Researcher: The target is the ribbon-helix-helix domain-containing protein from Alphaproteobacteria.
Target sequence: MSSPADQPGAGSVSSLLARLGQDRDRLAPRKRSVRIRGHATSFSLEEPFWQALRRLAAAEGLSLAELVARVDEARGPLNLSAALRVVVLWAQAGLSPTADPDFREPTGGHRR
Starting antibody, heavy-chain then light-chain variable domain, each numbered sequentially from its first residue: VH: EVKLEESGGGLVQPGGSMKLSCATSGFDFSKSNMDWVRQSPEKGLEWVAEINNKALNYATYYAESVKGRFTISRDDSKRRVYLQMNTLRAEDTGIYYCTGTKGFINVLYYWGQGTLVTVSA VL: DVVMTQTPLSLPVSLGNQASISCRSSQSLVYWLGLNYLHWYLQKPGQSPKLLIYKASNRASGVPDRFSGSGSGTDFTLKISRVEAEDLGVYFCSQNVQLPLTFGSGTKLEIK
Every structure and binding effect discussed here is computed, and none has been measured in a laboratory.
With the starting antibody as the incumbent, what happens with the heavy-chain edits Lys31Arg in CDR-H1 and Asn53Arg and Ala55Leu in CDR-H2?

Modeller: Predicted affinity decreases sharply, so the incumbent stays. In it, heavy-chain Asn53 hydrogen-bonds to the backbone of target Ala93 and heavy-chain Ala55 packs against the same residue, while Lys31 has no steady contact. With the edits, the model gives no reliable placement, so there are no new contacts to read. Perhaps the larger side chains at 53 and 55 crowd the site.

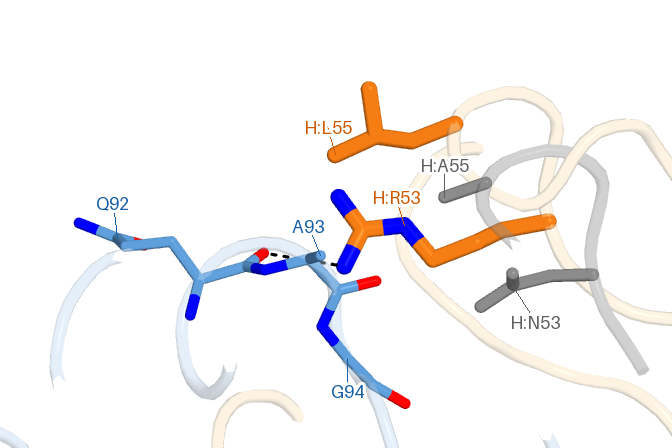
Heavy-chain Asn53Arg and Ala55Leu near target Gln92, Ala93 and Gly94, with the old side chains gray, the new ones orange and the target's residues blue. Dashes in these pictures mark polar contacts in a single prediction; the text follows the consensus of the predictions, so the two can differ.

Researcher: On the same incumbent, what do three other CDR-H2 edits do: heavy-chain Asn53Asp, Ala55Ile and Asn57Tyr?

Modeller: Again there is a large predicted decrease in affinity, and the incumbent is kept. Asn53 and Ala55 have the Ala93 contacts already described, and heavy-chain Asn57 hydrogen-bonds to target Asp102. The edited complex cannot be placed with confidence, so whether any of these contacts survives is unknown. One possible reason is bulk, since Ile55 and Tyr57 are both larger than the residues they replace.

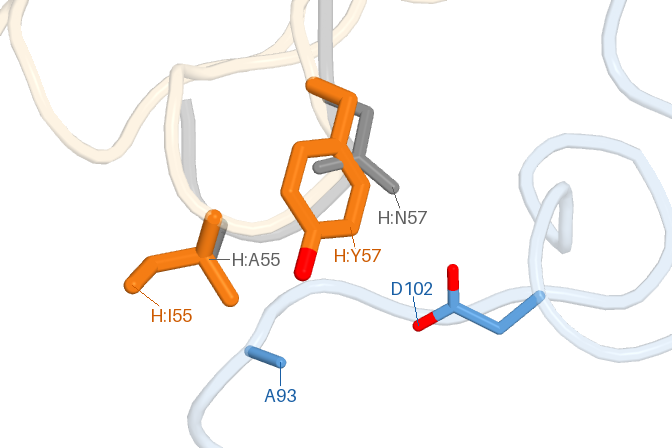
Heavy-chain Asn57Tyr and Ala55Ile, laid onto the earlier design's pose, near target Ala93 and Asp102.

Researcher: Now a set spanning both chains: heavy-chain Asn57Asp, with light-chain Tyr31Arg in CDR-L1 and Leu99His in CDR-L3?

Modeller: Predicted affinity falls a long way, and the incumbent remains in place. Its light-chain Tyr31 packs on target Pro97, its light-chain Leu99 packs on target Thr98, and its heavy-chain Asn57 bonds to Asp102. The edited design has no dependable pose. Asp57 would bring a negative charge towards the negative Asp102, which may contribute, but the three edits cannot be separated.

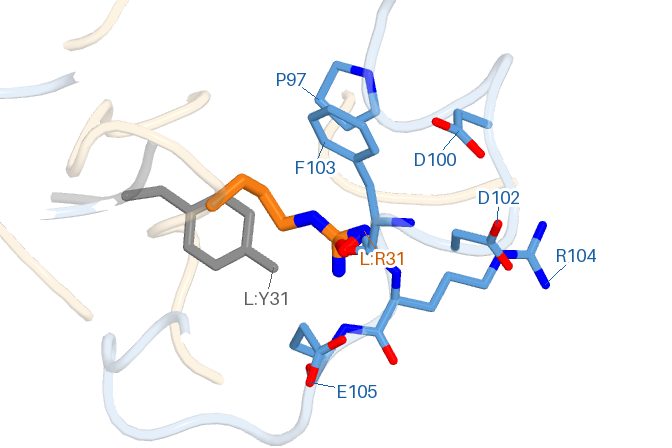
Light-chain Tyr31Arg, with target Pro97, Asp102, Phe103 and Glu105 among the residues drawn.

Researcher: What about heavy-chain Glu50Tyr and Asn52Leu in CDR-H2, together with Gly103Val in CDR-H3?

Modeller: Predicted affinity increases, and this design becomes the incumbent. Glu50 and Asn52 only graze the target, and Gly103 has no steady contact. Tyr50 packs on target Thr98 and Ala99 and hydrogen-bonds to the backbone of Thr98. Leu52 packs on Ala99, Asp100 and Pro101, and Val103 reaches Gln92. Nearby, heavy-chain Phe104 adds Ala52 and Asn106 adds a bond to the backbone of Ala91, though Ala55 loses Ala93 and Leu56 loses Ala99. The likely reason is that less polar side chains suit the Ala99 and Pro101 surface better. The gain belongs to the set, not to any one edit.

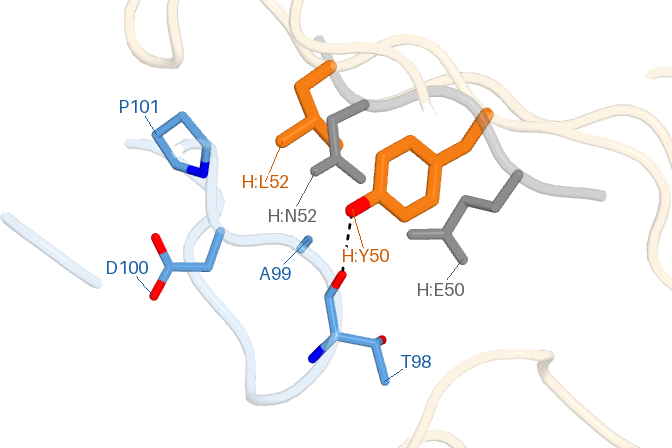
Heavy-chain Glu50Tyr and Asn52Leu against target Thr98, Ala99, Asp100 and Pro101.

Researcher: Starting from that new incumbent, how do heavy-chain Leu56Lys in CDR-H2 and light-chain Asn96Tyr in CDR-L3 fare?

Modeller: Predicted affinity decreases greatly, so neither edit is carried forward. Heavy-chain Leu56 packs on target Ala93, Gly94, Leu95 and Pro101, whereas light-chain Asn96 makes only marginal contact with Ser96, Pro97 and Thr98. No trustworthy pose emerges for the edited design. Lys56 would put a positive charge into a largely nonpolar patch, a plausible cost, although Tyr96 could share the blame.

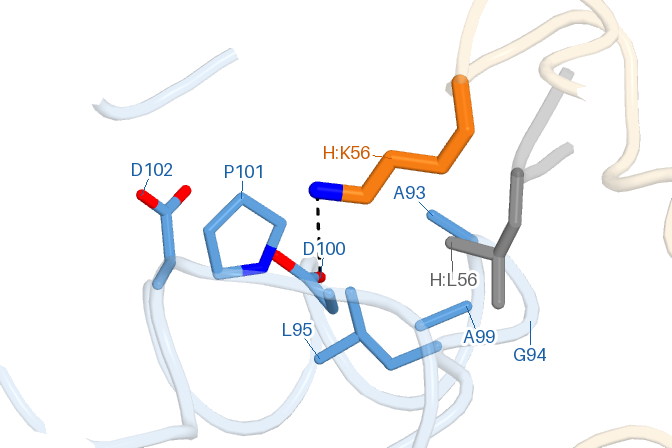
Heavy-chain Leu56Lys beside target Ala93, Gly94, Leu95 and Pro101, with neighbouring residues.

Researcher: And heavy-chain Asn33Arg in CDR-H1, Tyr50Glu in CDR-H2 and Tyr109Leu in CDR-H3?

Modeller: The design drops far below the incumbent in predicted affinity, and the incumbent stands. Here the contacts can be compared. Asn33 hydrogen-bonds to the backbone of target Gly94; Arg33 gives that up, bonding to Ser96 and packing on Ala99 instead. Tyr50 has its packing and backbone bond at Thr98, while Glu50 scarcely meets that residue. Leu52 also loses Asp100 and Pro101, and Leu56 loses Pro101. Position 109 has no steady contact either way. The lost nonpolar packing probably outweighs what Arg33 gains.

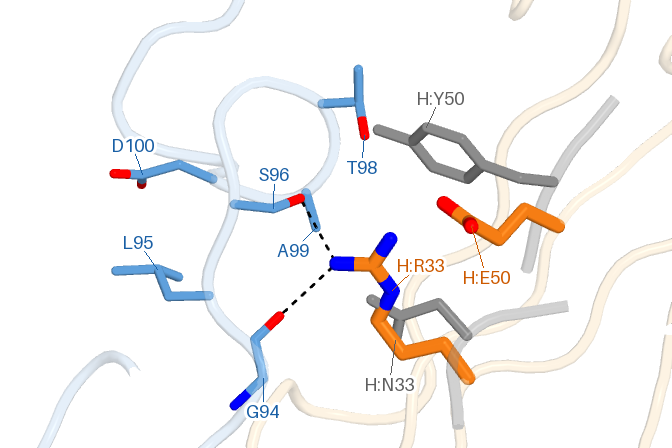
Heavy-chain Asn33Arg and Tyr50Glu near target Gly94, Ser96, Thr98 and Ala99.

Researcher: Consider two closer substitutions: heavy-chain Asn53Gln in CDR-H2 and light-chain Tyr54Phe in the framework.

Modeller: Predicted affinity is much lower, and the incumbent is unchanged. Gln53 keeps the bond to the backbone of target Ala93. Phe54 still packs on target Ala59 but, lacking Tyr54's hydroxyl, loses the hydrogen bond to that residue's backbone. Elsewhere, heavy-chain Tyr50 loses Ala99 and Leu52 loses Asp100 and Pro101, while light-chain Tyr31 gains Glu105 and Trp32 gains Phe103. These shifts point towards a weaker fit, but they don't fully explain so large a fall.

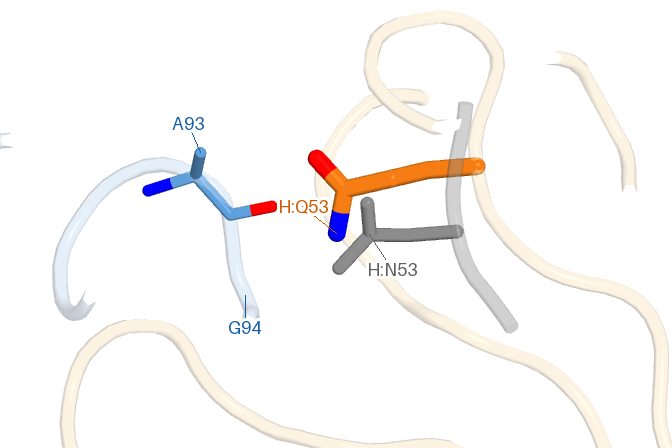
Heavy-chain Asn53Gln at the backbone of target Ala93 and Gly94.

Researcher: What do the light-chain edits Gly34Arg in CDR-L1 and Gln98Asn in CDR-L3 do?

Modeller: They increase predicted affinity, and the edited design takes over as the incumbent. Light-chain Gly34 just brushes target Arg70, and Gln98 does little more at Thr98. Arg34 forms salt bridges with target Glu66 and Glu73, though it also sits close to the like-charged Arg70. Asn98 packs on target Pro106. Opposite charges offer a natural explanation, with the Glu pair apparently outweighing Arg70, but Asn98 arrives at the same time and may contribute.

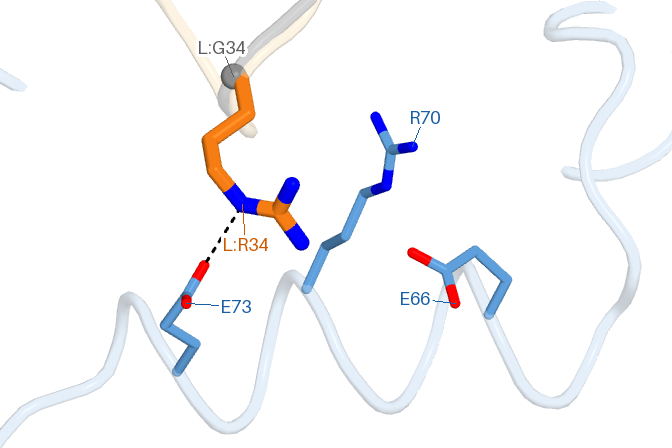
Light-chain Gly34Arg between target Glu66, Arg70 and Glu73.

Researcher: With Arg34 and Asn98 now in the incumbent, what follows from heavy-chain Val103Tyr in CDR-H3 and light-chain Tyr54Asn?

Modeller: Predicted affinity decreases plainly, if less drastically than in several earlier designs, so the incumbent holds. Val103 only skims target Gln92 here, and Tyr103 both packs on it and hydrogen-bonds to it. On the light chain, Tyr54 loses its packing and its backbone bond at Ala59, as Asn54 hardly meets that residue. Arg34 adds a bond from its own backbone to Arg70. A likely reading is that losing the aromatic ring at 54 costs more than Tyr103 brings.

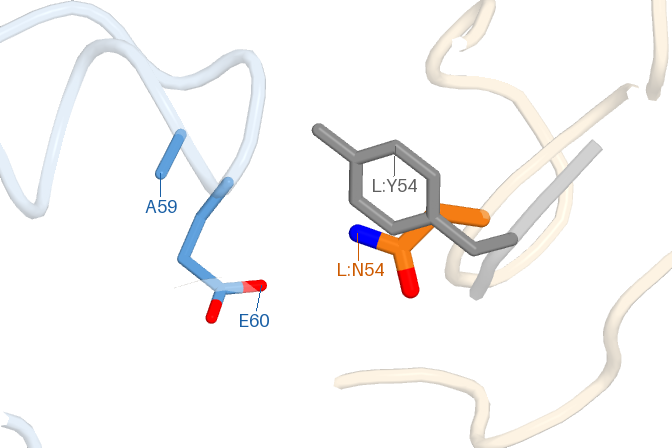
Light-chain Tyr54Asn near target Ala59 and Glu60.

Researcher: How about exchanging nonpolar side chains in CDR-H2, with heavy-chain Leu52Met and Leu56Ile?

Modeller: Predicted affinity again decreases clearly, and the incumbent is retained. Leu52 packs on target Ala99, Asp100 and Pro101, but Met52 keeps only Ala99. Ile56 keeps Gly94 and Leu95 and loses Ala93 and Pro101. Nearby, Tyr50 loses Ala99, Ala59 loses Pro101, and heavy-chain Tyr61 loses its bond to the backbone of Phe103. Light-chain Leu35 gains packing on Glu60. Shape seems to matter here as well as polarity, since all four side chains are nonpolar.

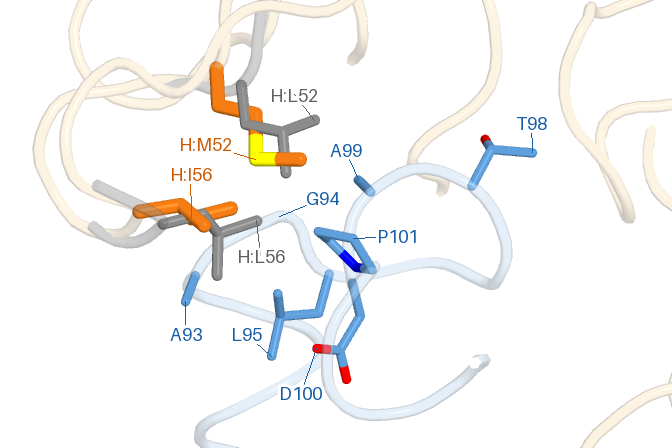
Heavy-chain Leu56Ile and Leu52Met along target Ala93 to Leu95 and Ala99 to Pro101.

Researcher: Next, three light-chain edits: Arg34Gly, Asn98Gln and Leu99Phe?

Modeller: Predicted affinity decreases, and the incumbent survives. Two of the edits restore the starting residues. Gly34 loses the salt bridges to target Glu66 and Glu73, leaving a bond from its backbone to Arg70, and Gln98 loses its packing on Pro106. Phe99 holds on to Phe103 but gives up Thr98. Losing the charge pairing is a reasonable explanation, and it agrees with the earlier gain, although Phe99 is a new element in the mix.

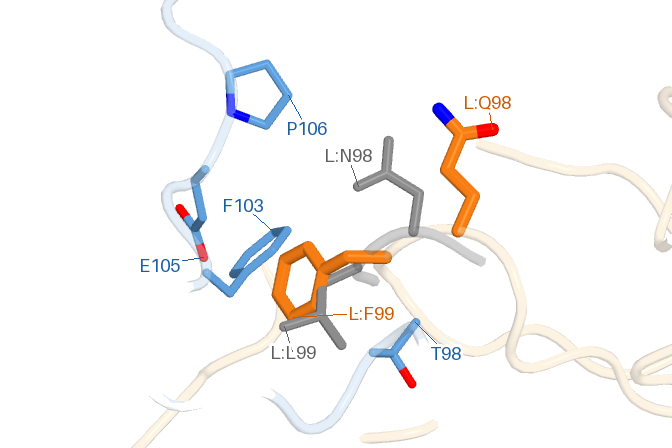
Light-chain Leu99Phe and Asn98Gln near target Thr98, Phe103 and Pro106.

Researcher: What happens with heavy-chain Leu52Asn, light-chain Tyr54Trp and light-chain Asn96Phe?

Modeller: There is a steep predicted decrease in affinity, and the incumbent is kept. Asn52, the starting residue, has no steady contact where Leu52 packs on target Ala99, Asp100 and Pro101. Trp54 retains both the packing and the backbone bond at Ala59, and Phe96 finds no firm contact. Leu56 and Ala59 lose Pro101, and Tyr61 loses the backbone of Phe103. Heavy-chain Ile105 gains Ala59 and Asn106 gains Ser96. Removing the nonpolar side chain at 52 is the clearest likely cost, though not an isolated one.

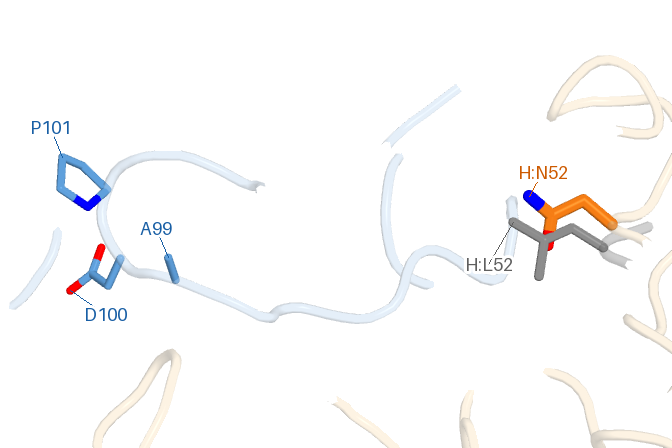
Heavy-chain Leu52Asn facing target Ala99, Asp100 and Pro101.

Researcher: And heavy-chain Lys31Arg and Tyr50Asn with light-chain Asn96Ser?

Modeller: Predicted affinity is essentially unchanged, so the incumbent stays. Asn50 keeps the bond to the backbone of target Thr98 but loses Tyr50's packing on Thr98 and Ala99. Arg31 grazes Gln92 just as Lys31 does, and Ser96 remains peripheral. Tyr61 loses its bond to Phe103, while light-chain Leu35 gains Glu60. The retained bond at 50 may soften the loss of the ring.

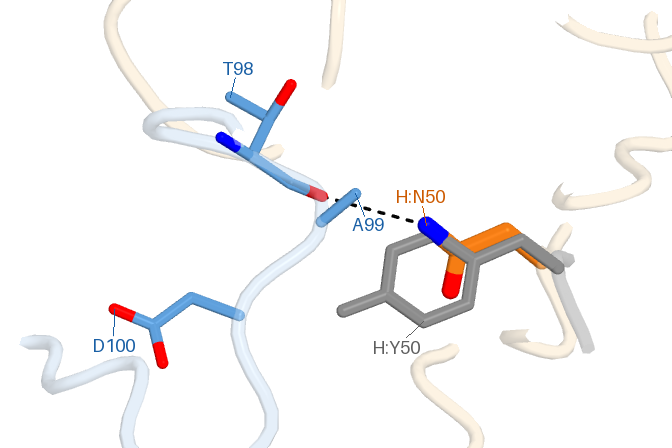
Heavy-chain Tyr50Asn near target Thr98, Ala99 and Asp100.

Researcher: What is the effect of light-chain Leu35Tyr in CDR-L1 with Val97Leu and Leu99Met in CDR-L3?

Modeller: Predicted affinity decreases sharply, leaving the incumbent in place. Leu35 lightly touches target Glu60, Leu62 and Arg70; Val97 is similarly marginal near Pro97, Thr98, Phe103 and Pro106; Leu99 packs on Thr98 and Phe103. The edited design yields no pose worth interpreting, and the old contacts alone don't explain so large an effect.

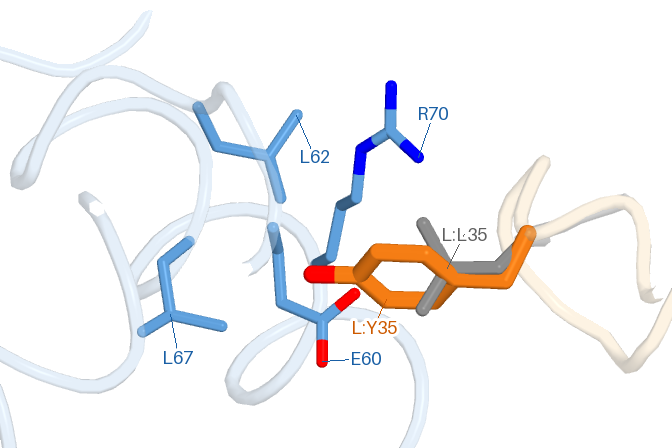
Light-chain Leu35Tyr, laid onto the earlier design's pose, near target Glu60, Leu62, Leu67 and Arg70.

Researcher: What about three neighbouring CDR-H3 edits, heavy-chain Phe104Trp, Ile105Phe and Asn106Tyr?

Modeller: The predicted decrease in affinity is large, and the incumbent is not replaced. Phe104 packs on target Ala52, Arg55, Leu56, Ala91 and Gln92. Asn106 packs on Gly94 and hydrogen-bonds to the backbones of Ala91 and Leu95, while Ile105 has only slight contact with Ala59. The model finds no convincing arrangement for the edited loop. All three new side chains are larger, so crowding is a fair suspicion.

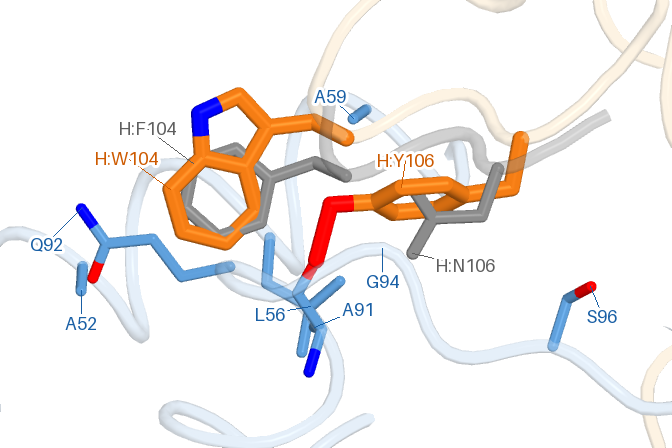
Heavy-chain Phe104Trp and Asn106Tyr among target Ala52, Leu56, Ala91, Gln92 and Gly94.

Researcher: And light-chain Trp32Val and Leu35Gln in CDR-L1 with Asn58Val in CDR-L2?

Modeller: Predicted affinity decreases heavily, and the incumbent still stands. Trp32 packs on target Leu95, Ser96 and Pro97, and Asn58 hydrogen-bonds to the backbone of Gly61; Leu35 has only light contacts. The edited complex has no secure pose. Val32 lacks the broad aromatic surface and Val58 cannot form a side-chain hydrogen bond, so both may contribute.

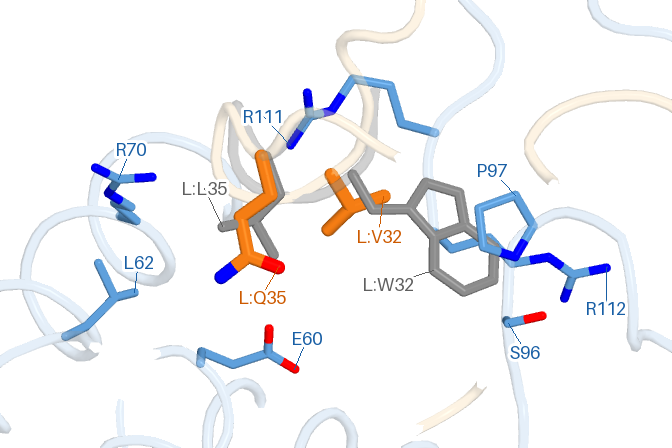
Light-chain Trp32Val and Leu35Gln, laid onto the earlier design's pose, near target Glu60, Arg70, Ser96 and Pro97.

Researcher: Which design is best overall, and what does this target want from a binder?

Modeller: The best is the incumbent carrying heavy-chain Glu50Tyr, Asn52Leu and Gly103Val and light-chain Gly34Arg and Gln98Asn. Its predicted affinity is far higher than the starting antibody's, with moderate confidence in the modelled interface.
Final design, heavy-chain then light-chain: VH: EVKLEESGGGLVQPGGSMKLSCATSGFDFSKSNMDWVRQSPEKGLEWVAYILNKALNYATYYAESVKGRFTISRDDSKRRVYLQMNTLRAEDTGIYYCTGTKVFINVLYYWGQGTLVTVSA VL: DVVMTQTPLSLPVSLGNQASISCRSSQSLVYWLRLNYLHWYLQKPGQSPKLLIYKASNRASGVPDRFSGSGSGTDFTLKISRVEAEDLGVYFCSQNVNLPLTFGSGTKLEIK

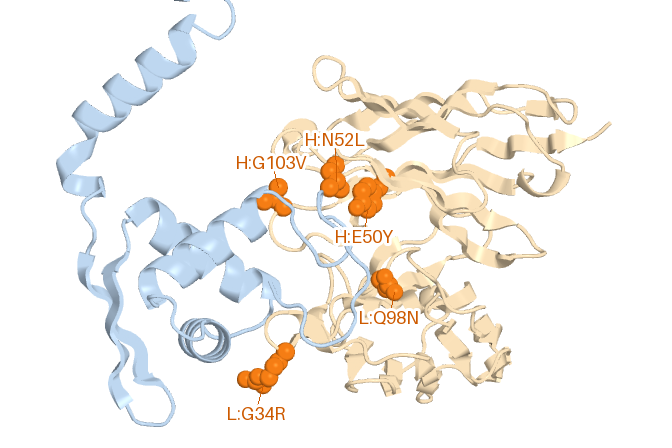
The whole final complex, with the target pale blue, the binder pale orange and the side chains that differ from the start as orange spheres.

The predictions favor a nonpolar heavy-chain surface against target Ala93 to Leu95 and Ala99 to Pro101. Leucine at 52 and 56 serves it best among the residues tried; Asn or Met at 52, and Lys or Ile at 56, appear only in weaker designs. Tyr50 adds packing, but Asn50 appears in a design that does about as well, so the ring is not clearly essential. Heavy-chain Asn33, Asn53 and Asn106 supply polar side chains for exposed backbone, and Phe104 fills a mostly nonpolar site.

On the light chain, aromatic Tyr31, Trp32 and Tyr37 suit Pro97, and Tyr54 combines packing with a hydrogen bond at Ala59. A positive side chain at 34 suits Glu66 and Glu73, while Lys55 pairs with Glu60, though Lys55 is never varied.

The predictions advise against charge at heavy-chain 56, a negative residue at heavy-chain 57 facing Asp102, and wholesale enlargement of CDR-H3 at 104 to 106. These remain cautious lessons, because every design combines edits and none isolates a single change.